Replacements in a Two-Helix Minibinder Against a Moraxellaceae Tyr Recombinase Domain-Containing Protein

The target was a Tyr recombinase domain-containing protein from Moraxellaceae.

Target sequence: MARLDISEFPAFVERMDRYHGNLIIRSALQLMTLTFVRTAELRMMEWNEIDYENHLLRIPAHKMKMAMPHIVPLSKQALEILEKIQPITGIKQYVFYNYSTAKPISSNALLCAIRTMGYNGKMTGHGFRGLASTTLHEQGYMHDAIEIQLAHRVGNAVSQAYNHAQHLDYRIKMMQEWSDFIDGLRK

Starting design, the first current lead: MEKTEKEKKLERLWEEIESNRQHAILYAEELKKYPENSEEGKELKDDLVGALILFGIYSKLYEKAKKE

Predicted structure:
Amino acid sequence: MARLDISEFPAFVERMDRYHGNLIIRSALQLMTLTFVRTAELRMMEWNEIDYENHLLRIPAHKMKMAMPHIVPLSKQALEILEKIQPITGIKQYVFYNYSTAKPISSNALLCAIRTMGYNGKMTGHGFRGLASTTLHEQGYMHDAIEIQLAHRVGNAVSQAYNHAQHLDYRIKMMQEWSDFIDGLRK
Amino acid sequence: MEKTEKEKKLERLWEEIESNRQHAILYAEELKKYPENSEEGKELKDDLVGALILFGIYSKLYEKAKKE
């Protein structure tokens, strides 16, 4: 599976921040690193799914691979990215709106950006998730919280129906600390 | 010398104008890799047109900001 070693991640973050692409594509890449949601979930994000009072992205079940709702805590850094996009697409359905189609940006647009950064074959959307999982486990975060945040099934059939809400306070802190960790790589 | 708020705004807008121009070029180049009427080709054409629309939006905002 194509992904970077953690030692290579600082260079990737620097390249992403310097990416000459437009605000929408650059913001999508940045948010992908901060939330590590699946690429389809990222592209299909809607403004009405953002709970600004609780700082959460609430993804409905029909958009998820597992067909269960998913809650993504939004760090301060993630909210700042969304604030930058809001003047451009905030009146539209999709956060990462394509003005030509009235649909989300394409997966090809994201792949083109990764290739332009020089990471073709070295990083993928799935690669972000693998890197984040490994890093958070090595940093000592709770396994079940990481798995729930990756929208993986945890526990029996009964508990799986409520996975999205489990460990939420823990995951809020974890996602903020993840975003702070990413900021530390830029220093 | 520290830049004024107007100068900072114009720089940000100019960067977005240039970025969307570069995306249009990138997508036009990527189109060469795919058969006519392929799904990938259709998506790239839509991405190209989307970049051109944003180029126009930012160009209008830039001209408006110059008058402020």
């Amino acid at each position: 599976m194509a992904r970077l070693d953690i030692s290579e991640f600082p260079a990737f973050v620097e390249r992403m921040d310097r990416y000459h692409g437009n605000l929408i594509i650059r913001s999508a890449l940045q948010l992908m690193t901060l939330t590590f949601v699946r690429t389809a979930e990222l592209r299909m994000m809607e403004w009405n799914e953002i709970d600004y009072e609780n700082h959460l992205l609430r993804i409905p079940a029909h958009k998820m691979k597992m067909a269960m709702p998913h809650i993504v805590p939004l760090s301060k850094q993630a909210l700042e990215i969304l604030e930058k996009i809001q003047p451009i697409t905030g009146i539209k359905q999709y956060v990462f709106y394509n003005y030509s189609t009235a649909k989300p940006i394409s997966s090809n647009a994201l792949l083109c950006a990764i290739r332009t950064m020089g990471y073709n074959g070295k990083m993928t959307g799935h690669g972000f998730r693998g890197l984040a999982s490994t890093t958070l486990h090595e940093q000592g975060y709770m396994h079940d919280a990481i798995e729930i945040q990756l929208a993986h099934r945890v526990g029996n059939a009964v508990s799986q129906a409520y996975n999205h809400a489990q460990h939420l306070d823990y995951r809020i802190k974890m996602m903020q600390e993840w975003s702070d960790f990413i900021d530390g790589l830029r220093k | 010398m520290e830049k004024t708020e107007k100068e900072k705004k114009l720089e940000r807008l100019w960067e977005e104008i240039e970025s969307n121009r570069q995306h249009a070029i990138l997508y036009a180049e990527e189109l060469k890799k795919y058969p006519e009427n392929s799904e990938e080709g259709k998506e790239l054409k839509d991405d190209l047109v989307g970049a051109l629309i944003l180029f126009g939006i930012y160009s209008k905002l830039y001209e408006k900001a110059k008058k402020e």

Every structure and every outcome below was computed by a structure prediction model, and none was measured in a laboratory.

Step 1. Two replacements in helix 2 were made together, p.Glu40Phe and p.Leu54Asn. The modelled interface deteriorated, and the starting design remained the current lead. In that design Glu40 made only slight contact with the target's Asn108, while Leu54 lay against the target's Tyr99. The model could not place the altered binder with confidence, so no new contacts can be read. Asn54 probably suited Tyr99 less well, being polar where Leu had been hydrophobic, but the share of each replacement is unknown.

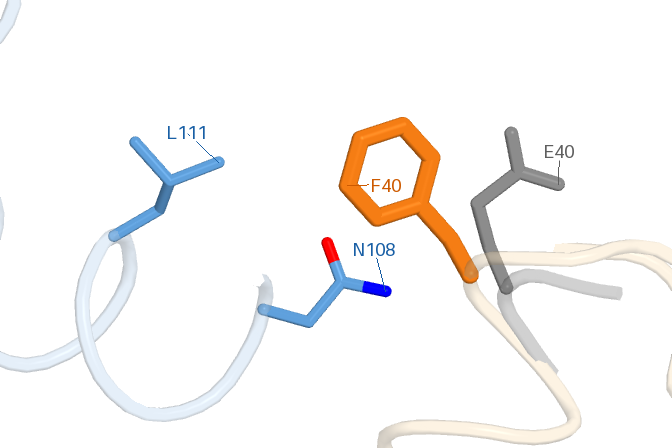
Close-up of p.Glu40Phe, laid onto the earlier design's pose, with the old side chain in gray, the new one in orange and the target's Asn108 and Leu111 in blue. Dashes in these pictures mark polar contacts in a single prediction; the description keeps to bonds found in a majority of the models.

Step 2. The next pair was p.Leu26Phe in helix 1 and p.Glu43Met in helix 2. Again the modelled interface deteriorated, and the current lead did not change. Leu26 had rested on the target's Cys112, and Glu43 had packed on the target's Ser106 and hydrogen-bonded to its Asn108. Neither new side chain was given a reliable position. A likely cost was the loss of an acid at 43, since Met carries no charge to offer this polar patch.

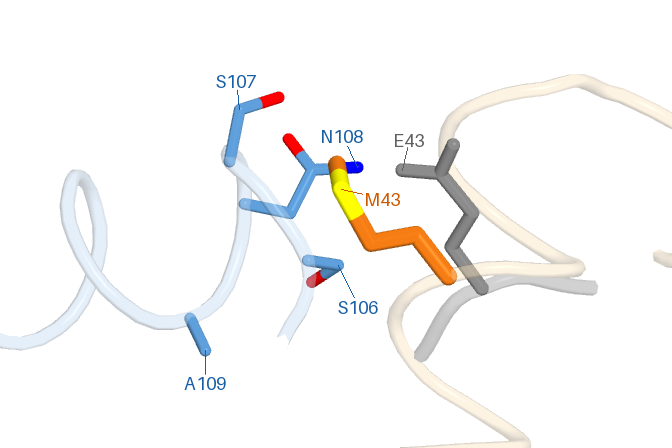
Close-up of p.Glu43Met, laid onto the earlier design's pose, with the target's Ser106, Ser107, Asn108 and Ala109.

Step 3. Helix 1 received both replacements, p.Glu16Asp and p.Tyr27Phe. The result was a deteriorated modelled interface, and neither was kept. Glu16 had packed on the target's Leu23, hydrogen-bonded to that residue's backbone and formed a salt bridge with the target's Arg26. Tyr27 had covered the target's Ala109 and Cys112. The new arrangement was too uncertain to interpret. Asp is shorter than Glu and may have reached Leu23 and Arg26 less easily, though the pair does not separate this from the change at 27.

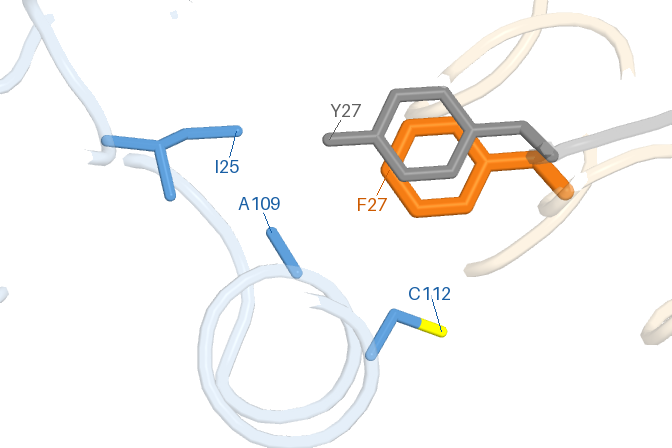
Close-up of p.Tyr27Phe with the target's Ile25, Ala109 and Cys112.

Step 4. Here p.Glu16Asp returned, this time with p.Glu43Tyr in helix 2. The modelled interface deteriorated, so the starting design was still the current lead. The contacts at stake were Glu16 with the target's Leu23 and Arg26, and Glu43 with its Ser106 and Asn108. No trustworthy placement replaced them. Tyr at 43 is bulkier than Glu and lacks its negative charge, which may have counted against it, but the shortened acid at 16 could equally have contributed.

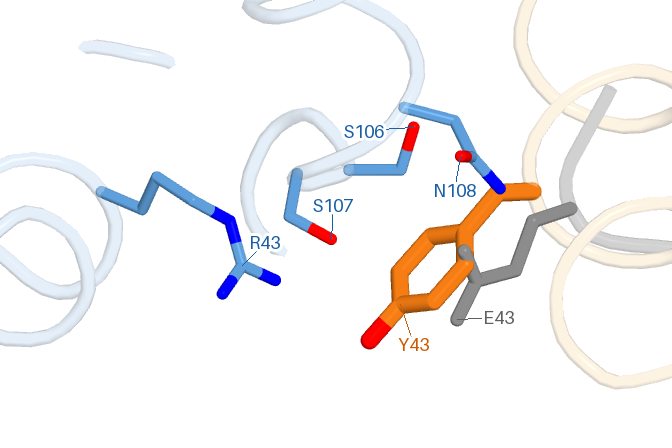
Close-up of p.Glu43Tyr, laid onto the earlier design's pose, with the target's Arg43, Ser106, Ser107 and Asn108.

Step 5. The replacements were p.Asn20Thr in helix 1 and p.Asp47Tyr in helix 2. With them the modelled interface deteriorated, and both were dropped. Asn20 had packed on and hydrogen-bonded to the target's Asn22, and Asp47 had hydrogen-bonded to the target's Asn98 and Ser106. The model gave no dependable view of what followed. Exchanging a small acid for a large aromatic ring probably disturbed the polar contacts around 47, although Thr20 may also have played a part.

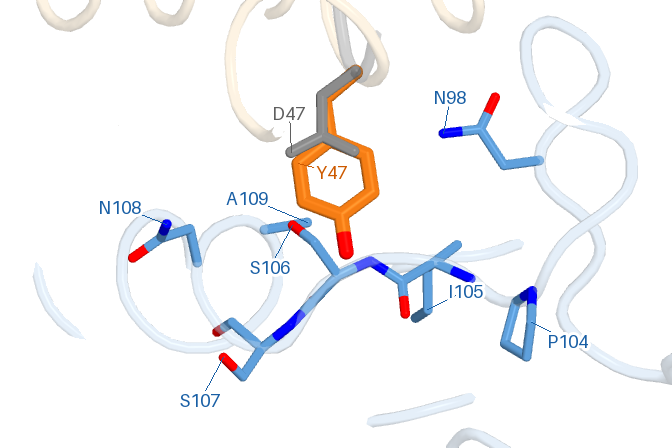
Close-up of p.Asp47Tyr, laid onto the earlier design's pose, with the target's Asn98, Pro104, Ile105, Ser106, Ser107, Asn108 and Ala109.

Step 6. Two helix 2 positions changed, through p.Asp47Val and p.Ile53Phe. The modelled interface deteriorated once more, and the current lead stood. Asp47 had supplied hydrogen bonds to the target's Asn98 and Ser106, while Ile53 had packed on its Tyr99 and Ser100. The new contacts could not be resolved. Val has no polar group in its side chain, so those hydrogen bonds could not have been kept by it. Whether the larger Phe53 helped or harmed cannot be told from this pair.

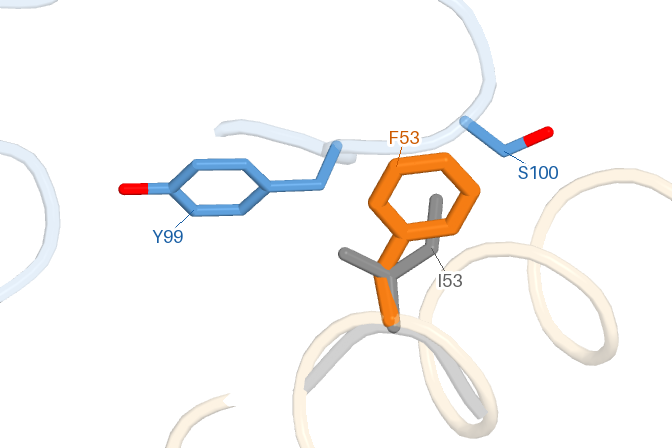
Close-up of p.Ile53Phe, laid onto the earlier design's pose, with the target's Tyr99 and Ser100.

Step 7. A single replacement, p.Asp47Glu, was made in helix 2. On its own it left the modelled interface deteriorated, and Asp47 was retained. The original side chain had hydrogen-bonded to the target's Asn98 and Ser106, and the longer one was not confidently placed. Because Glu keeps the negative charge, the likelier difficulty was its extra length, which suggests that this site has limited room for a longer acid.

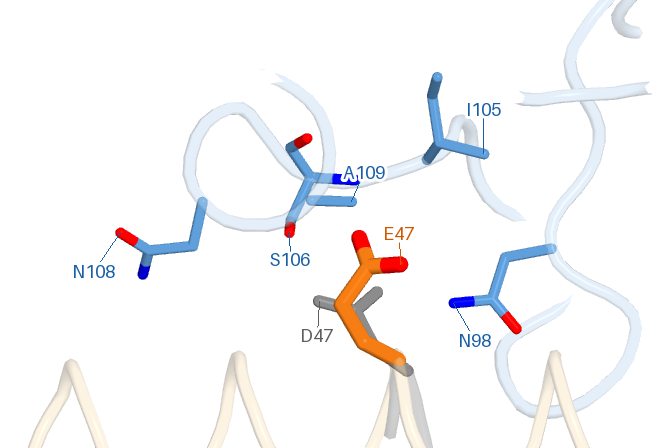
Close-up of p.Asp47Glu, laid onto the earlier design's pose, with the target's Asn98, Ile105, Ser106, Asn108 and Ala109.

Step 8. In helix 1, p.Ser19Thr was paired with p.Tyr27Glu. The modelled interface deteriorated, and the starting design continued as the current lead. Ser19 had packed on the target's Gly21 and Asn22 and hydrogen-bonded to the backbone of its His20, while Tyr27 had lain on its Ala109 and Cys112. Reliable new contacts were absent. A charged Glu is probably a poor partner for Ala109 and Cys112, but Thr19 was present too.

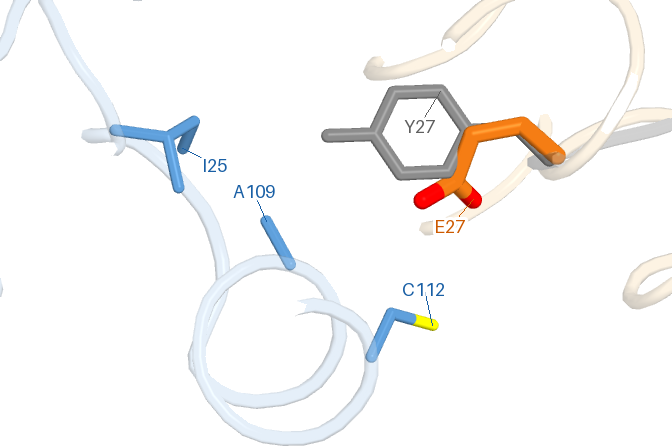
Close-up of p.Tyr27Glu, laid onto the earlier design's pose, with the target's Ile25, Ala109 and Cys112.

Step 9. Helix 2 carried p.Glu43Asp and p.Val49Gly. The modelled interface improved by a large margin, and this double variant became the current lead. Asp43 kept the hydrogen bond to the target's Asn108 and packed on both Ser106 and Asn108, whereas Gly49 almost lost the contact Val49 had made with Ser100. Nearby, the binder's Asp46 gained a hydrogen bond from its backbone to the target's Asn98, and Asp47 exchanged its bond to Asn98 for one to the backbone of Ser106. The shorter acid may fit this polar patch better, but the two replacements were never separated.

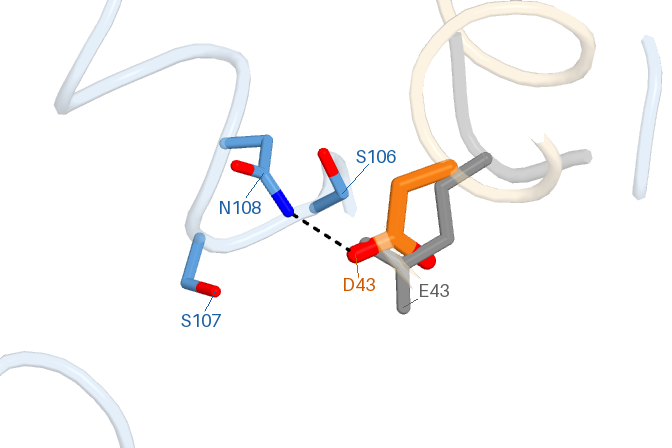
Close-up of p.Glu43Asp with the target's Ser106, Ser107 and Asn108.

Step 10. Two neighbours in helix 1 were exchanged, p.Leu26Trp and p.Tyr27Leu. The modelled interface deteriorated severely, and the current lead was unchanged. In it, Leu26 touched the target's Cys112 and Thr116 only lightly, while Tyr27 packed on Ala109 and Cys112. Confidence in the placement was lost. The pair moved the aromatic ring from 27 to 26, and that rearrangement probably suited the surface poorly, although neither half was tested alone.

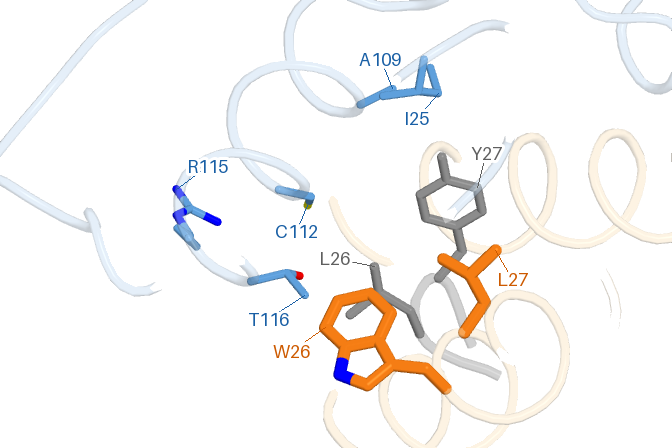
Close-up of p.Tyr27Leu and p.Leu26Trp with the target's Ile25, Ala109, Cys112, Arg115 and Thr116.

Step 11. One replacement was made in helix 2, p.Ala51Ser. The modelled interface deteriorated, and Ala51 was kept. Ala51 had no lasting contact with the target, and Ser51 did little more than graze the target's Asn22. These contacts do not explain the outcome.

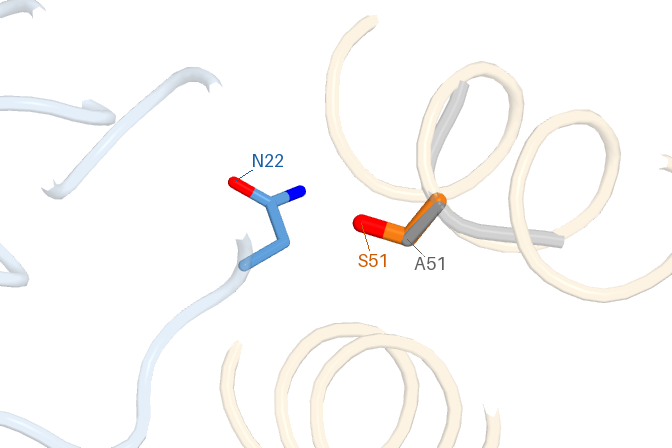
Close-up of p.Ala51Ser with the target's Asn22.

Step 12. Helix 1 was altered at one position, p.Ser19Ala. The modelled interface improved greatly, and Ala19 was carried into the new current lead. Both side chains packed on the target's Gly21 and Asn22, and the binder's His23 lost its hydrogen bond to the target's Tyr19. The listed contacts therefore do not account for the gain. One possibility is that Ser19's hydroxyl, which had no hydrogen bond to the target in the preceding lead, was a small burden that Ala removed.

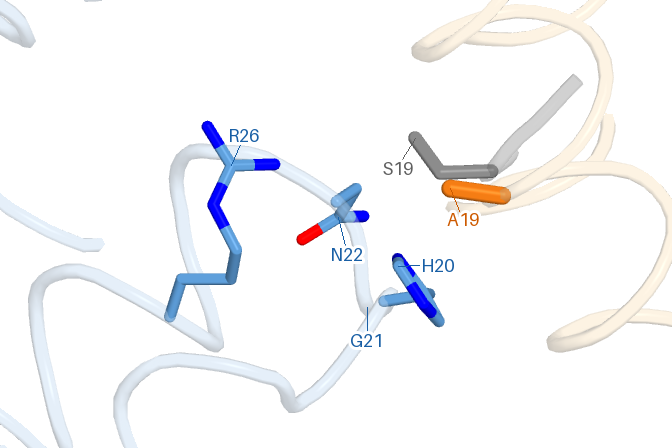
Close-up of p.Ser19Ala with the target's His20, Gly21, Asn22 and Arg26.

Step 13. Helix 1 next received p.His23Gln and p.Glu30Asp. The modelled interface improved, and both entered the current lead. Gln23 kept His23's packing on the target's Gly21, Asn22 and Ile25 and its hydrogen bond to the backbone of Asn22, and added a hydrogen bond to Tyr19. Asp30 preserved the salt bridge with the target's Arg115 and also packed on Cys112. Leu26 gained contacts with Tyr19 and Thr116, while Ala19 no longer packed on Gly21. Gln's polar side chain seems well suited to this mixed surface, but credit cannot be divided between the two.

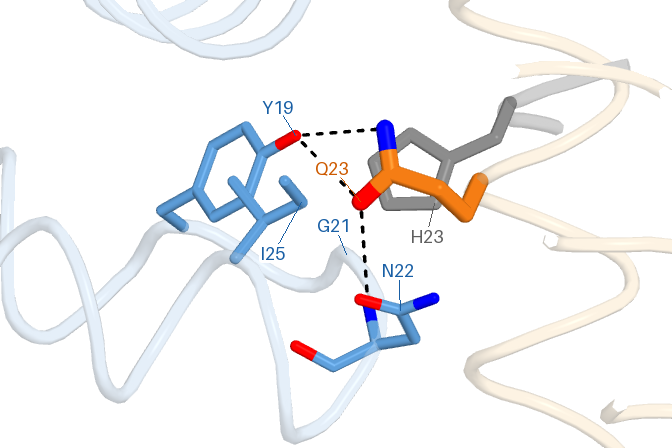
Close-up of p.His23Gln with the target's Tyr19, Gly21, Asn22 and Ile25.

Step 14. A lone replacement, p.Leu61Met, was made in helix 2. The modelled interface was essentially unchanged, and Leu61 stayed in the current lead. Leu61 had made no steady contact with the target, whereas Met61 packed on its Ile88. Elsewhere, the binder's Glu16 ceased to pack on the target's Leu23. The new hydrophobic contact may have been offset by that loss.

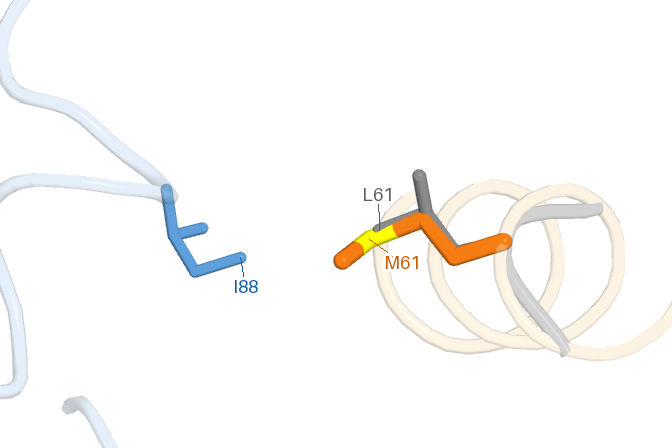
Close-up of p.Leu61Met with the target's Ile88.

Step 15. One position in each helix changed, by p.Tyr27Val and p.Leu54Ile. The modelled interface deteriorated, and both were discarded. Tyr27's packing on the target's Ala109 and Cys112 shrank to a faint touch on Cys112 from Val27, while Ile54 still packed on Tyr99. Leu26 gained contact with His20, but Glu16 lost all its contacts with Leu23 and Arg26. The smaller Val probably covered too little surface, though Ile54 cannot be cleared of blame.

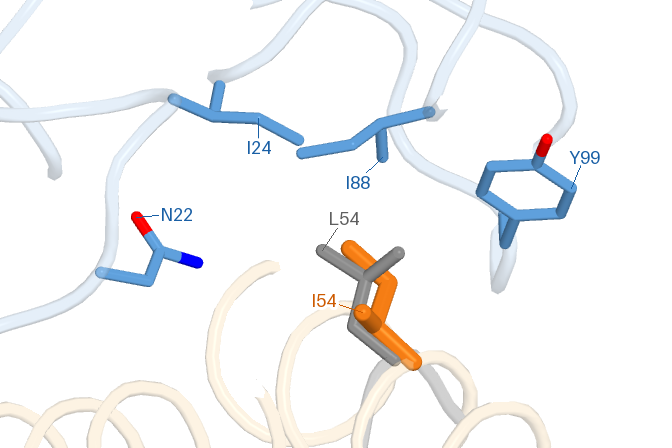
Close-up of p.Leu54Ile with the target's Asn22, Ile24, Ile88 and Tyr99.

Step 16. In helix 2, p.Asp46Ser was made alone. The modelled interface held level, and Asp46 was retained. The hydrogen bond to the target's Asn98 came from the backbone of residue 46 and survived the replacement, which may be why the side chain mattered little. Packing on the target's Thr101 was lost, as was Glu16's packing on Leu23.

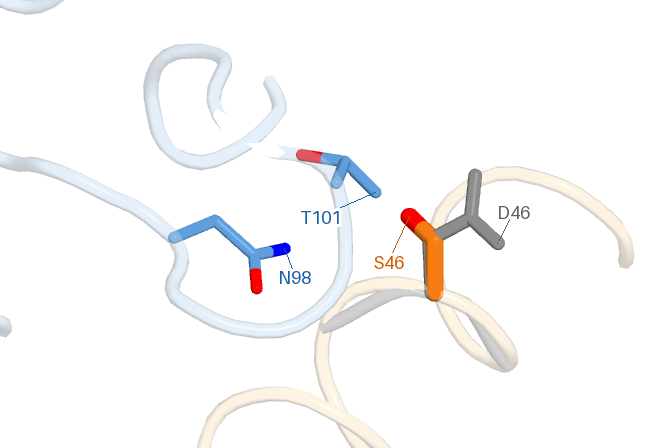
Close-up of p.Asp46Ser with the target's Asn98 and Thr101.

Step 17. The pair was p.Leu26Met in helix 1 and p.Leu54Ala in helix 2. The modelled interface deteriorated markedly, and the current lead remained in place. Met26 kept Leu26's packing on the target's Tyr19 and Thr116 and added His20. Ala54, by contrast, lost the contact with Tyr99, and Gln23 stopped packing on Gly21. The small Ala side chain probably left Tyr99 poorly covered, but the effect of Met26 was not isolated.

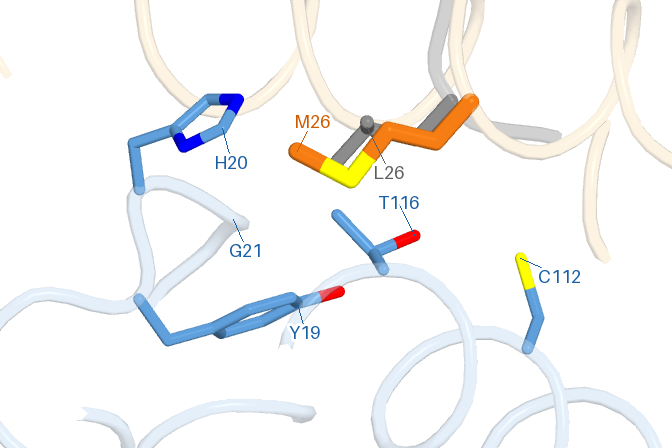
Close-up of p.Leu26Met with the target's Tyr19, His20, Gly21, Cys112 and Thr116.

Step 18. Helix 1 carried p.Asn20Ser and p.Tyr27Phe. The modelled interface showed no real change, and neither was adopted. Ser20 only brushed the target's Asn22, losing Asn20's hydrogen bond, while Phe27 retained packing on Ala109 and Cys112 and added Ile25. Leu54 gained contact with Asn22, but Glu16 lost its hydrogen bond and packing at Leu23, and Ala19 its packing on Asn22. Phe preserves the aromatic ring, which may explain why 27 tolerated it here.

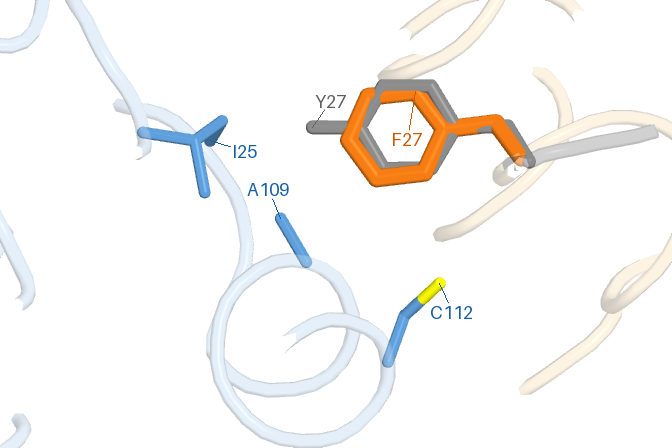
Close-up of p.Tyr27Phe with the target's Ile25, Ala109 and Cys112.

The best design overall was the lead from Step 13, which combined p.Ser19Ala, p.His23Gln, p.Glu30Asp, p.Glu43Asp and p.Val49Gly. Its modelled interface was far better than that of the starting design.

Final design: MEKTEKEKKLERLWEEIEANRQQAILYAEDLKKYPENSEEGKDLKDDLGGALILFGIYSKLYEKAKKE

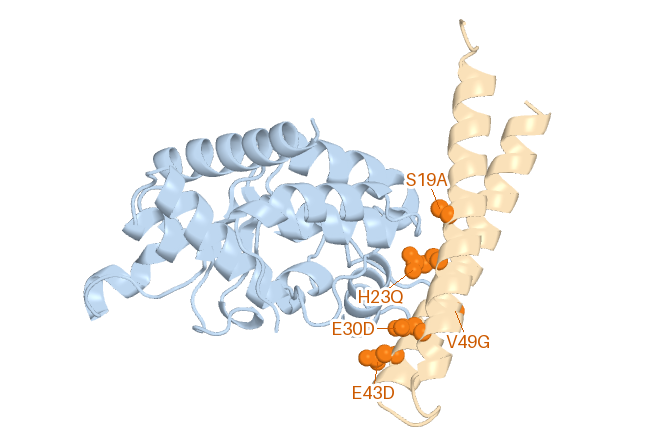
The whole final complex, with the target in pale blue, the binder in pale orange and the side chains that differ from the start as orange spheres.

What the predictions favored was a binder that met this target with two different helix faces. On helix 1, the clearest single result was for a small, nonpolar Ala at 19. Gln23 served the target's Tyr19 and Asn22, and Asp30 paired with its Arg115, but these two arrived together. Position 27 appeared to want an aromatic ring over Ala109 and Cys112: variants with Glu, Leu or Val all did worse, while Phe did worse in one pair and held level in another. Leu26 was best left alone, since Phe, Trp and Met appeared only in pairs that deteriorated. Glu16 offered a salt bridge to Arg26, and its shortening to Asp never accompanied a gain.

On helix 2, Asp47 was the firmest requirement. Even Glu, tested alone, was unfavorable, and Tyr and Val fared no better in pairs. Asp43 was favored beside Ser106 and Asn108, with the reservation that it came with Gly49. Leu54 suited Tyr99, as Asn, Ile and Ala all belonged to losing pairs. Ala51 was preferable to Ser, for reasons the contacts do not show, whereas 46 and 61 tolerated the single changes tried. The predictions therefore advise against lengthening or neutralizing the acid at 47, placing charge at 27, or trimming the hydrophobic side chain at 54.